# Shaping a two-helix minibinder against cofilin

The starting design was a 63-residue minibinder that laid two helices against cofilin, an actin-binding protein, here from a basidiomycete fungus. All structures and binding outcomes here were computed predictions, and none was measured in the lab.

Target sequence: MGGREGDARTSSVHSPARPPRVIAHHSEPCRNPSFHIHLYTSFPTSVFLVSEMSSGVAVSQECLAQFQELKLGKKIKYIIYTLNAQNTEIVVAKTSTSSSYDDFLAELPPAECRYAIYDFEYEKGDEGKRNKICFFTWSPDDAKIKQKMVFASSKDALRKALVGISSEIQGTDFSEVSHETVLEKVSRSTF

Starting binder: NQEERKEENKIMEEIIMIIGMEKLETIRILRERGILSEETAERLKQAVLNELDEIDERMRRRQ

Predicted structure:
Amino acid sequence: MGGREGDARTSSVHSPARPPRVIAHHSEPCRNPSFHIHLYTSFPTSVFLVSEMSSGVAVSQECLAQFQELKLGKKIKYIIYTLNAQNTEIVVAKTSTSSSYDDFLAELPPAECRYAIYDFEYEKGDEGKRNKICFFTWSPDDAKIKQKMVFASSKDALRKALVGISSEIQGTDFSEVSHETVLEKVSRSTF
Amino acid sequence: NQEERKEENKIMEEIIMIIGMEKLETIRILRERGILSEETAERLKQAVLNELDEIDERMRRRQ
Repeated sequence: MGGREGDARTSSVHSPARPPRVIAHHSEPCRNPSFHIHLYTSFPTSVFLVSEMSSGVAVSQECLAQFQELKLGKKIKYIIYTLNAQNTEIVVAKTSTSSSYDDFLAELPPAECRYAIYDFEYEKGDEGKRNKICFFTWSPDDAKIKQKMVFASSKDALRKALVGISSEIQGTDFSEVSHETVLEKVSRSTF
Repeated sequence: NQEERKEENKIMEEIIMIIGMEKLETIRILRERGILSEETAERLKQAVLNELDEIDERMRRRQ
């Protein structure tokens, strides 16, 4: 019992961690104009510097390793990420070599959250094929509130670890992640 | 009506998520400052998460 990591009482260390923030509202503005984002902006977020939101969730080394394999090996076409059961670590749920976008969409559960990487191939006019590495945040309306919250607050930890992402796509239903929708987004940024 | 109830539920979900995120951030800061032990911080995080599950169950039964 006396073996507590008890140097927590050495609180004389001047280490002002960022005060509590409602940063998630900052990164996920409502797509629905009928509710007021102003409700939570009345908190004194302007008094403290807005910085990255952190849930304390770790990113497993496999997440990085498989992403590097996708970027460099060019065999893996997509990676599905999730949280472990304890919500302490982002882990790889699946990788695939399938170039079928429909196979990728089938990996997105209608009532659970996921992150994903898809190496998106498209035609750029007559210049031939191009590839863009797309990062997906899948947060369907039917997912449980707890899961949506934990995924929203953990996104930046994963996003920062995955260097080389070209486009980010956020989806709450399949129309927002359809091939047409993603094609339009990646084409606009390369035009 | 049905569409109006769905919109109210979305607003309530957003408010609940914002409050939950604020609670988790507070716990993280208190742990980082050494005010909470790792064990206590984990128990408090689980309590916040469990509350969200209970709220979610209540909201789904009201549909």

The binder sat mainly on cofilin's Ile145, Lys146, Lys148 and Met149. Its first helix placed Met17, Met21 and Leu24 around the target's Met149, while Lys10 and Glu13 formed salt bridges with the target's Asp141 and Lys148. From its second helix, Leu49, Leu52 and Asp53 met cofilin's Lys146, and Asp56 and Arg60 hydrogen-bonded to the target's backbone.

## Around cofilin's Met53 and Lys146

The first mutant, E25D/T40L, was expected to be a stronger binder than the start and became the running best. In the binder's first helix, Glu25 had only grazed cofilin's Ser54, whereas the shorter Asp25 settled against the target's Met53 as the pose shifted. Binder position 40 made no lasting contact as either threonine or leucine. That made Asp25 the likelier contributor, though the two mutations were never separated.

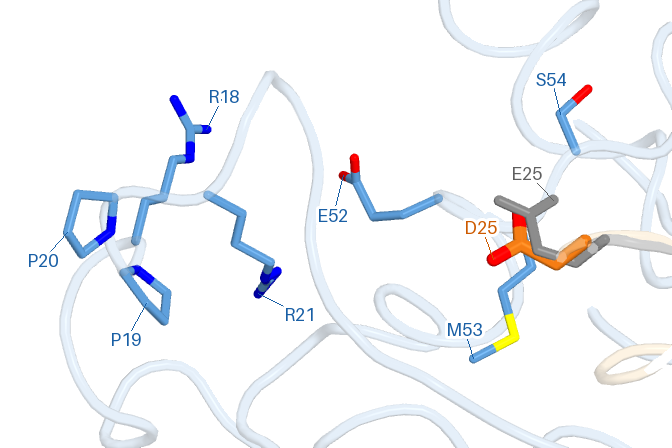
E25D near cofilin's Glu52, Met53 and Ser54, with the old side chain in gray, the new one in orange and target residues in blue. The close-ups each come from a single predicted structure, whose polar contacts are dashed; a bond that most other predictions lack is treated as absent in the text.

L49I, in the second helix, gave a far weaker predicted binder than the running best. Leu49 had rested on cofilin's Lys146, and with isoleucine the binder could not be placed reliably. Isoleucine is just as large but branches closer to the backbone, so shape may have mattered as much as hydrophobicity.

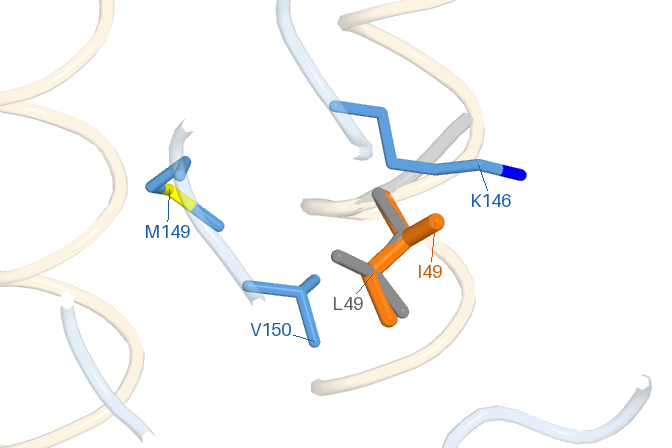
L49I laid onto the earlier design's pose, beside cofilin's Lys146, Met149 and Val150.

D25L/L52Q was also expected to bind much more weakly. Asp25 had touched the target's Met53, and Leu52 had covered its Lys146 and Met149, but the mutant found no convincing pose. A polar glutamine in that greasy patch was a plausible cause, although the change at position 25 could have contributed.

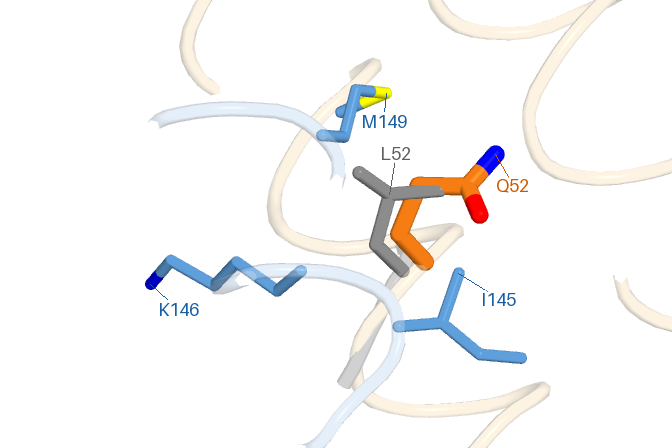
L52Q with cofilin's Ile145, Lys146 and Met149.

With D56P, the prediction was a weaker binder. Asp56 had lain against cofilin's Lys144 and Ile145, hydrogen-bonding to the latter's backbone. Proline cannot make that side-chain bond and tends to distort helices. It held no contact, and the binder's Arg60 lost its bond to the target's Asp142. New contacts from the binder's Met21, Lys45 and Leu49 in the shifted pose apparently did not compensate.

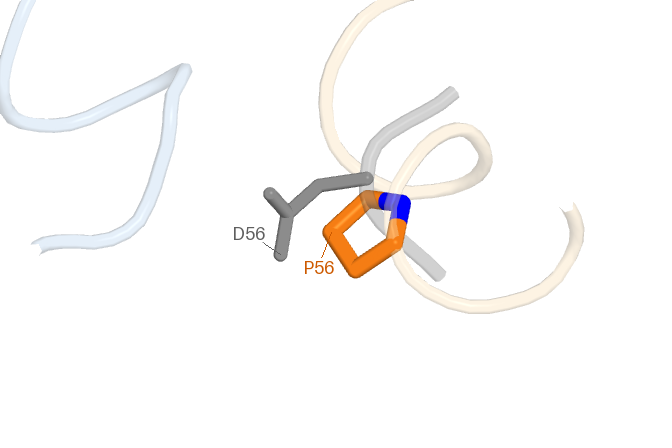
D56P, with the old binder laid onto the new pose.

E22M, in the first helix, was expected to be a stronger binder and joined E25D/T40L in the running best. Glu22 had brushed cofilin's Met53, and Met22 made no steady contact in this model, but the binder moved and its Met21 reached the target's Ser153. The benefit may have been indirect, perhaps from removing a charge beside a hydrophobic patch.

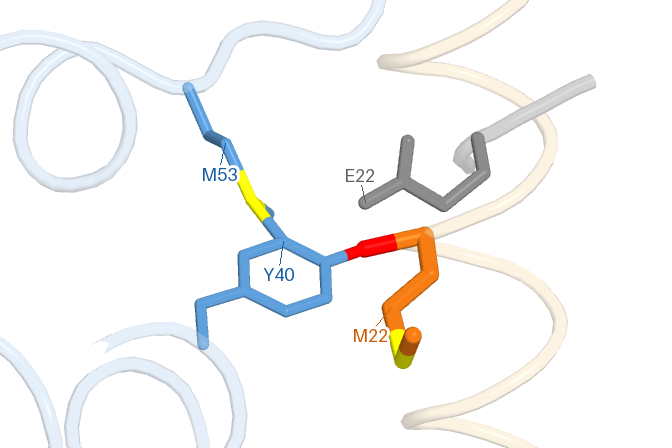
E22M near cofilin's Tyr40 and Met53.

## Cofilin's loops and charged residues

K45F produced a far stronger predicted binder and was carried into the running best. In the second helix, Lys45 had only skimmed cofilin's Ser55, while Phe45 lay against the target's Val57 and Asn87, spanning two loops. The binder's Arg28 also reached the target's Gly56, Gln46 bonded to the backbone of the target's Gln86, and Leu49 met the target's Asn87. A flat, rigid ring probably offered these loops a better packing surface than a flexible, charged chain.

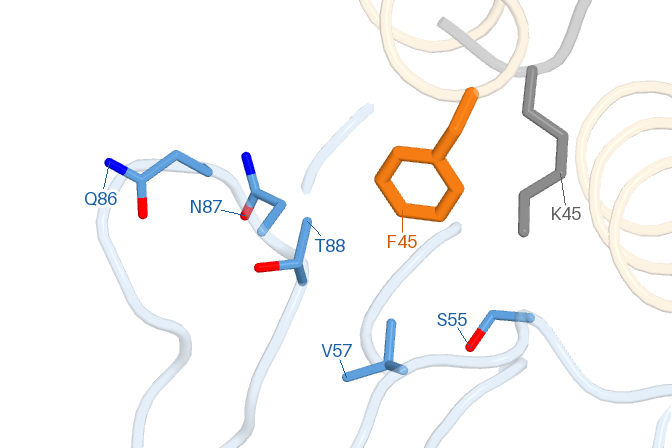
K45F among cofilin's Ser55, Val57, Gln86, Asn87 and Thr88.

E13D/D53Y was expected to be a far weaker binder than that design. Glu13 had formed a salt bridge with cofilin's Lys148, and Asp53 another with its Lys146. Shortening one acid and replacing the other with a bulky, neutral ring likely disturbed both pairs, though the mutant had no dependable pose in which to check.

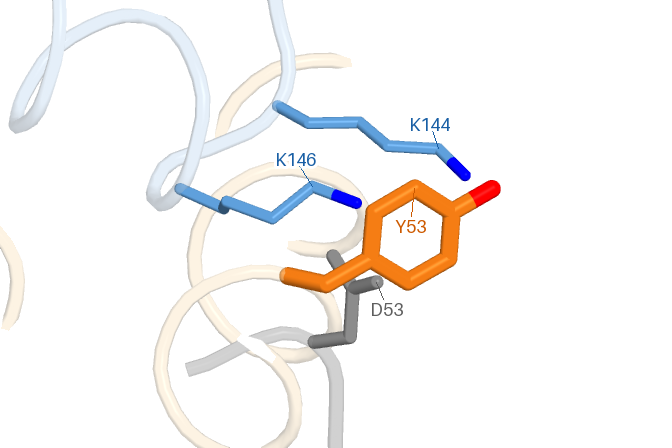
D53Y laid onto the earlier design's pose, next to cofilin's Lys144 and Lys146.

## Along the binder's first helix

E8R/I18V left predicted binding about the same and was not kept. Position 8 had no steady target contact with either charge. Ile18 had lightly touched cofilin's Ser46 and Val50, and the smaller valine fell short of them. The binder's Met21 also lost the target's Val50, at little apparent cost.

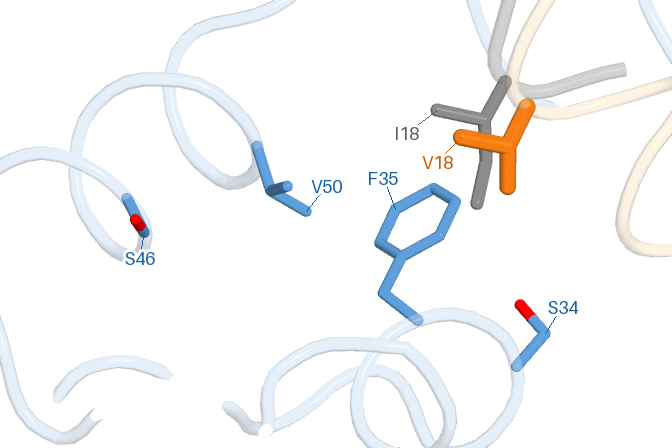
I18V with cofilin's Ser34, Phe35, Ser46 and Val50.

I18A was likewise expected to bind about as well as the running best, which stayed in place. Alanine gave up the same light contacts, and Met21 again parted from cofilin's Val50. Together, the two truncations suggested that this edge of the interface contributed little.

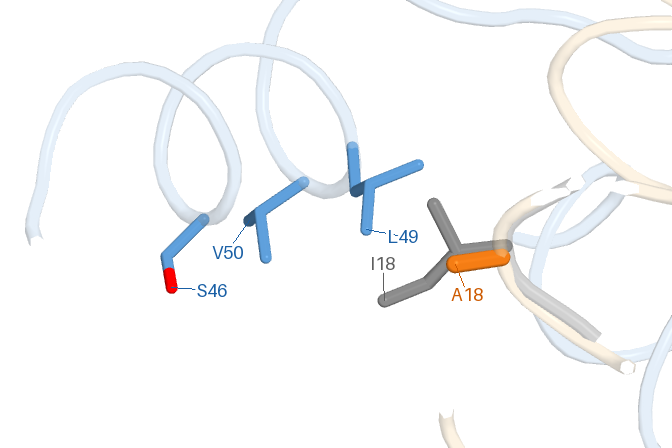
I18A near cofilin's Ser46, Leu49 and Val50.

For R28Q/D56W, the expectation was a much weaker binder. Gln28 still touched cofilin's Gly56 but lost arginine's hydrogen bond to the target's Ser54 backbone. Trp56 still touched cofilin's Ile145 but lost aspartate's backbone bond, and Arg60 let go of the target's Asp142. The shifted binder gained a contact between its Ile16 and the target's Ile145, yet packing seemed a poor substitute for those hydrogen bonds. Neither mutation was tested alone.

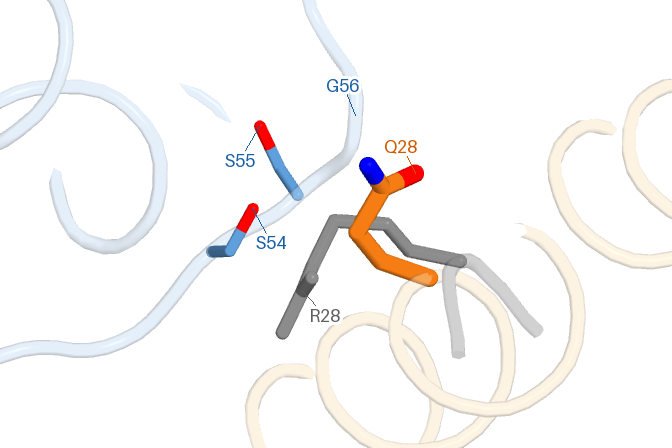
R28Q beside cofilin's Ser54, Ser55 and Gly56.

E8D made no real difference to expected binding and was left behind. Neither acid engaged cofilin steadily, matching the earlier result with arginine at this position.

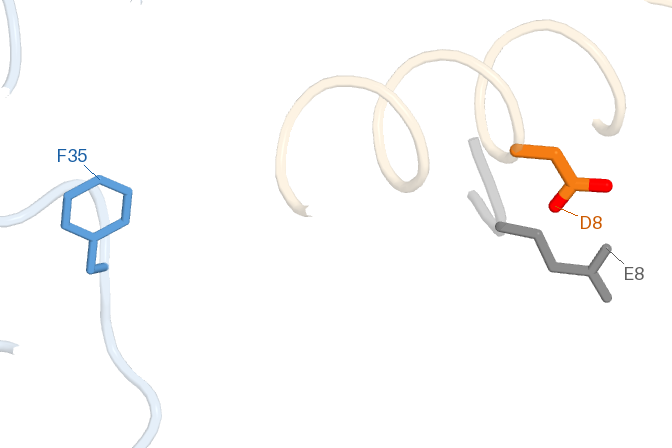
E8D with cofilin's Phe35.

E4L, near the binder's amino terminus, was predicted to be neither stronger nor weaker, so Glu4 stayed. The pose moved, but leucine found no lasting partner on the target, just as glutamate had found none.

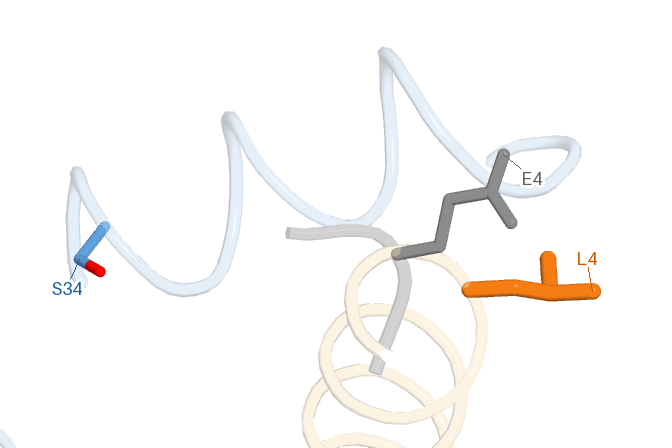
E4L with cofilin's Ser34.

## Across the two-helix face

E7A/D56I was expected to be a far weaker binder. Glu7 had made no steady target contact, whereas Asp56 had bonded to the backbone of cofilin's Ile145, and the mutant had no reliable pose. That target residue begins a helix, where exposed backbone NH groups suit an aspartate. Proline, tryptophan and isoleucine side chains cannot accept such a bond, which could explain why all appeared in weaker predicted binders.

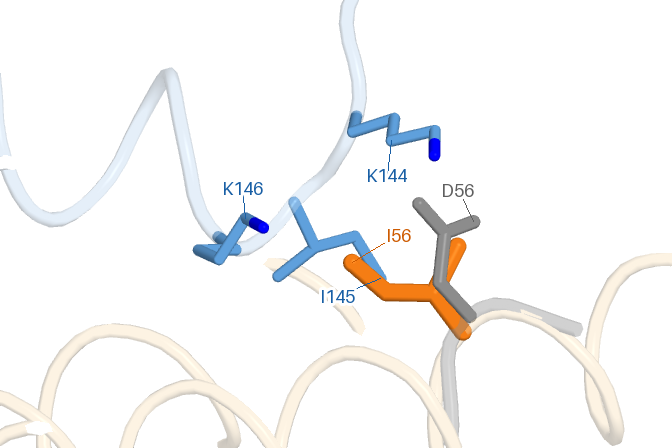
D56I laid onto the earlier design's pose, by cofilin's Lys144, Ile145 and Lys146.

Predicted binding also fell sharply with V48E/D53A. Ala53 lost both the packing and the salt bridge with cofilin's Lys146, and Glu48 lost valine's faint contact with the target's Met149. The binder's Leu52 also slipped off the target's Ile145. The missing salt bridge was a likely cause, but a new charge near the hydrophobic center may have hurt too.

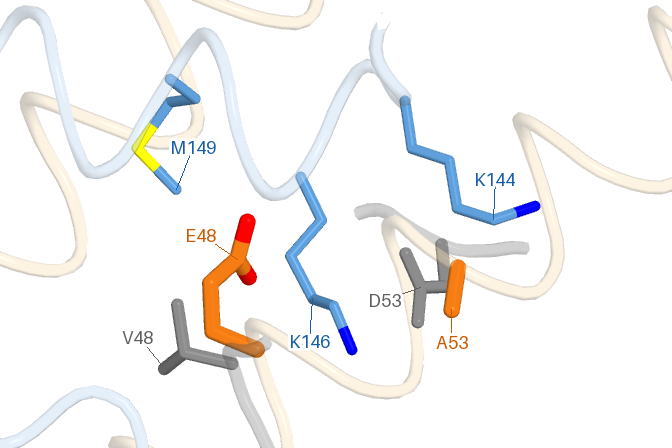
V48E/D53A with cofilin's Lys144, Lys146 and Met149.

E7P/L24M came out as a weaker predicted binder. Met24 kept leucine's partners, cofilin's Ser55 and Met149, but the binder's Met21 and Leu49 lost the target's Val50 and Val150, respectively. Position 7 remained out of contact. Proline may have strained the first helix, or methionine may have fitted less snugly; the contacts did not settle which.

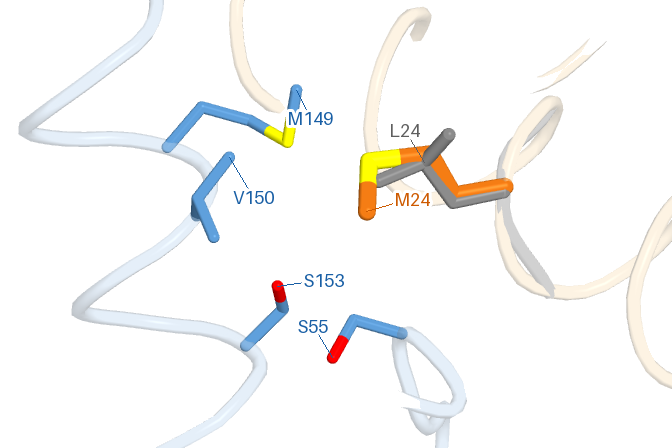
L24M among cofilin's Ser55, Met149, Val150 and Ser153, with the old binder laid onto the new pose.

R28N/F45E was expected to bind far more weakly than the running best. Arg28 had held cofilin's Ser54 and Gly56, and Phe45 its Val57 and Asn87, but neither replacement kept a steady contact. As the pose shifted, the binder's Met21, Met22 and Leu24 lost contacts too. A short amide and an acid apparently could not replace arginine's reach and phenylalanine's ring.

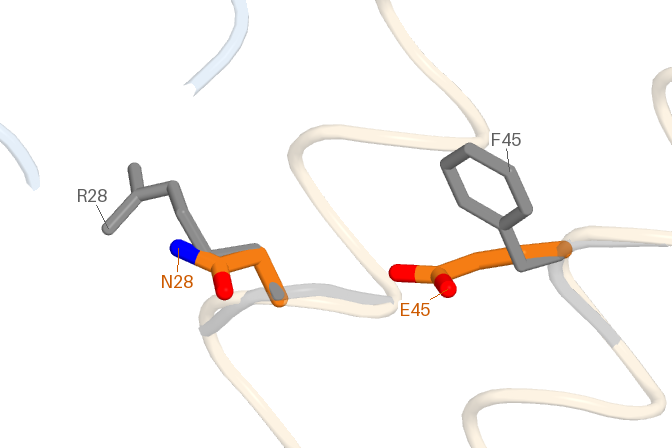
R28N/F45E, with the old binder laid onto the new pose.

## What cofilin's surface favored

The best design overall was the one that gained K45F. It carried E22M/E25D/T40L/K45F, had a confidently modelled interface, and was expected to be a far stronger binder than the start.

Final binder: NQEERKEENKIMEEIIMIIGMMKLDTIRILRERGILSEELAERLFQAVLNELDEIDERMRRRQ

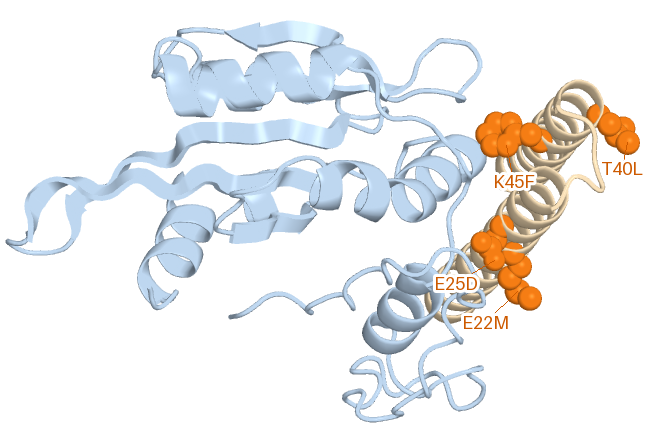
The final complex, with cofilin in pale blue, the binder in pale orange and the side chains of E22M/E25D/T40L/K45F as orange spheres.

The predictions favored a hydrophobic center, with the binder's Met17, Met21, Leu24, Leu49 and Leu52 covering the target helix around Met149. At the neighboring loops they favored an aromatic ring at binder position 45, the largest gain traced to one mutation. Met22 and Asp25 both ended up against cofilin's Met53, with Asp25 and the long Arg28 bonding to the target's Ser54 backbone.

Around that center, the favored design kept acids at binder positions 13 and 53 opposite cofilin's Lys148 and Lys146, with Asp56 and Arg60 bonding to the target's backbone. Binder positions 4, 8 and 18 tolerated the substitutions tried. The predictions argued against isoleucine at 49 and proline at 56. On the less direct evidence of paired mutations, they also disfavored putting polar groups in the center, removing the salt bridges or loop contacts, and trading backbone hydrogen bonds for hydrophobic bulk.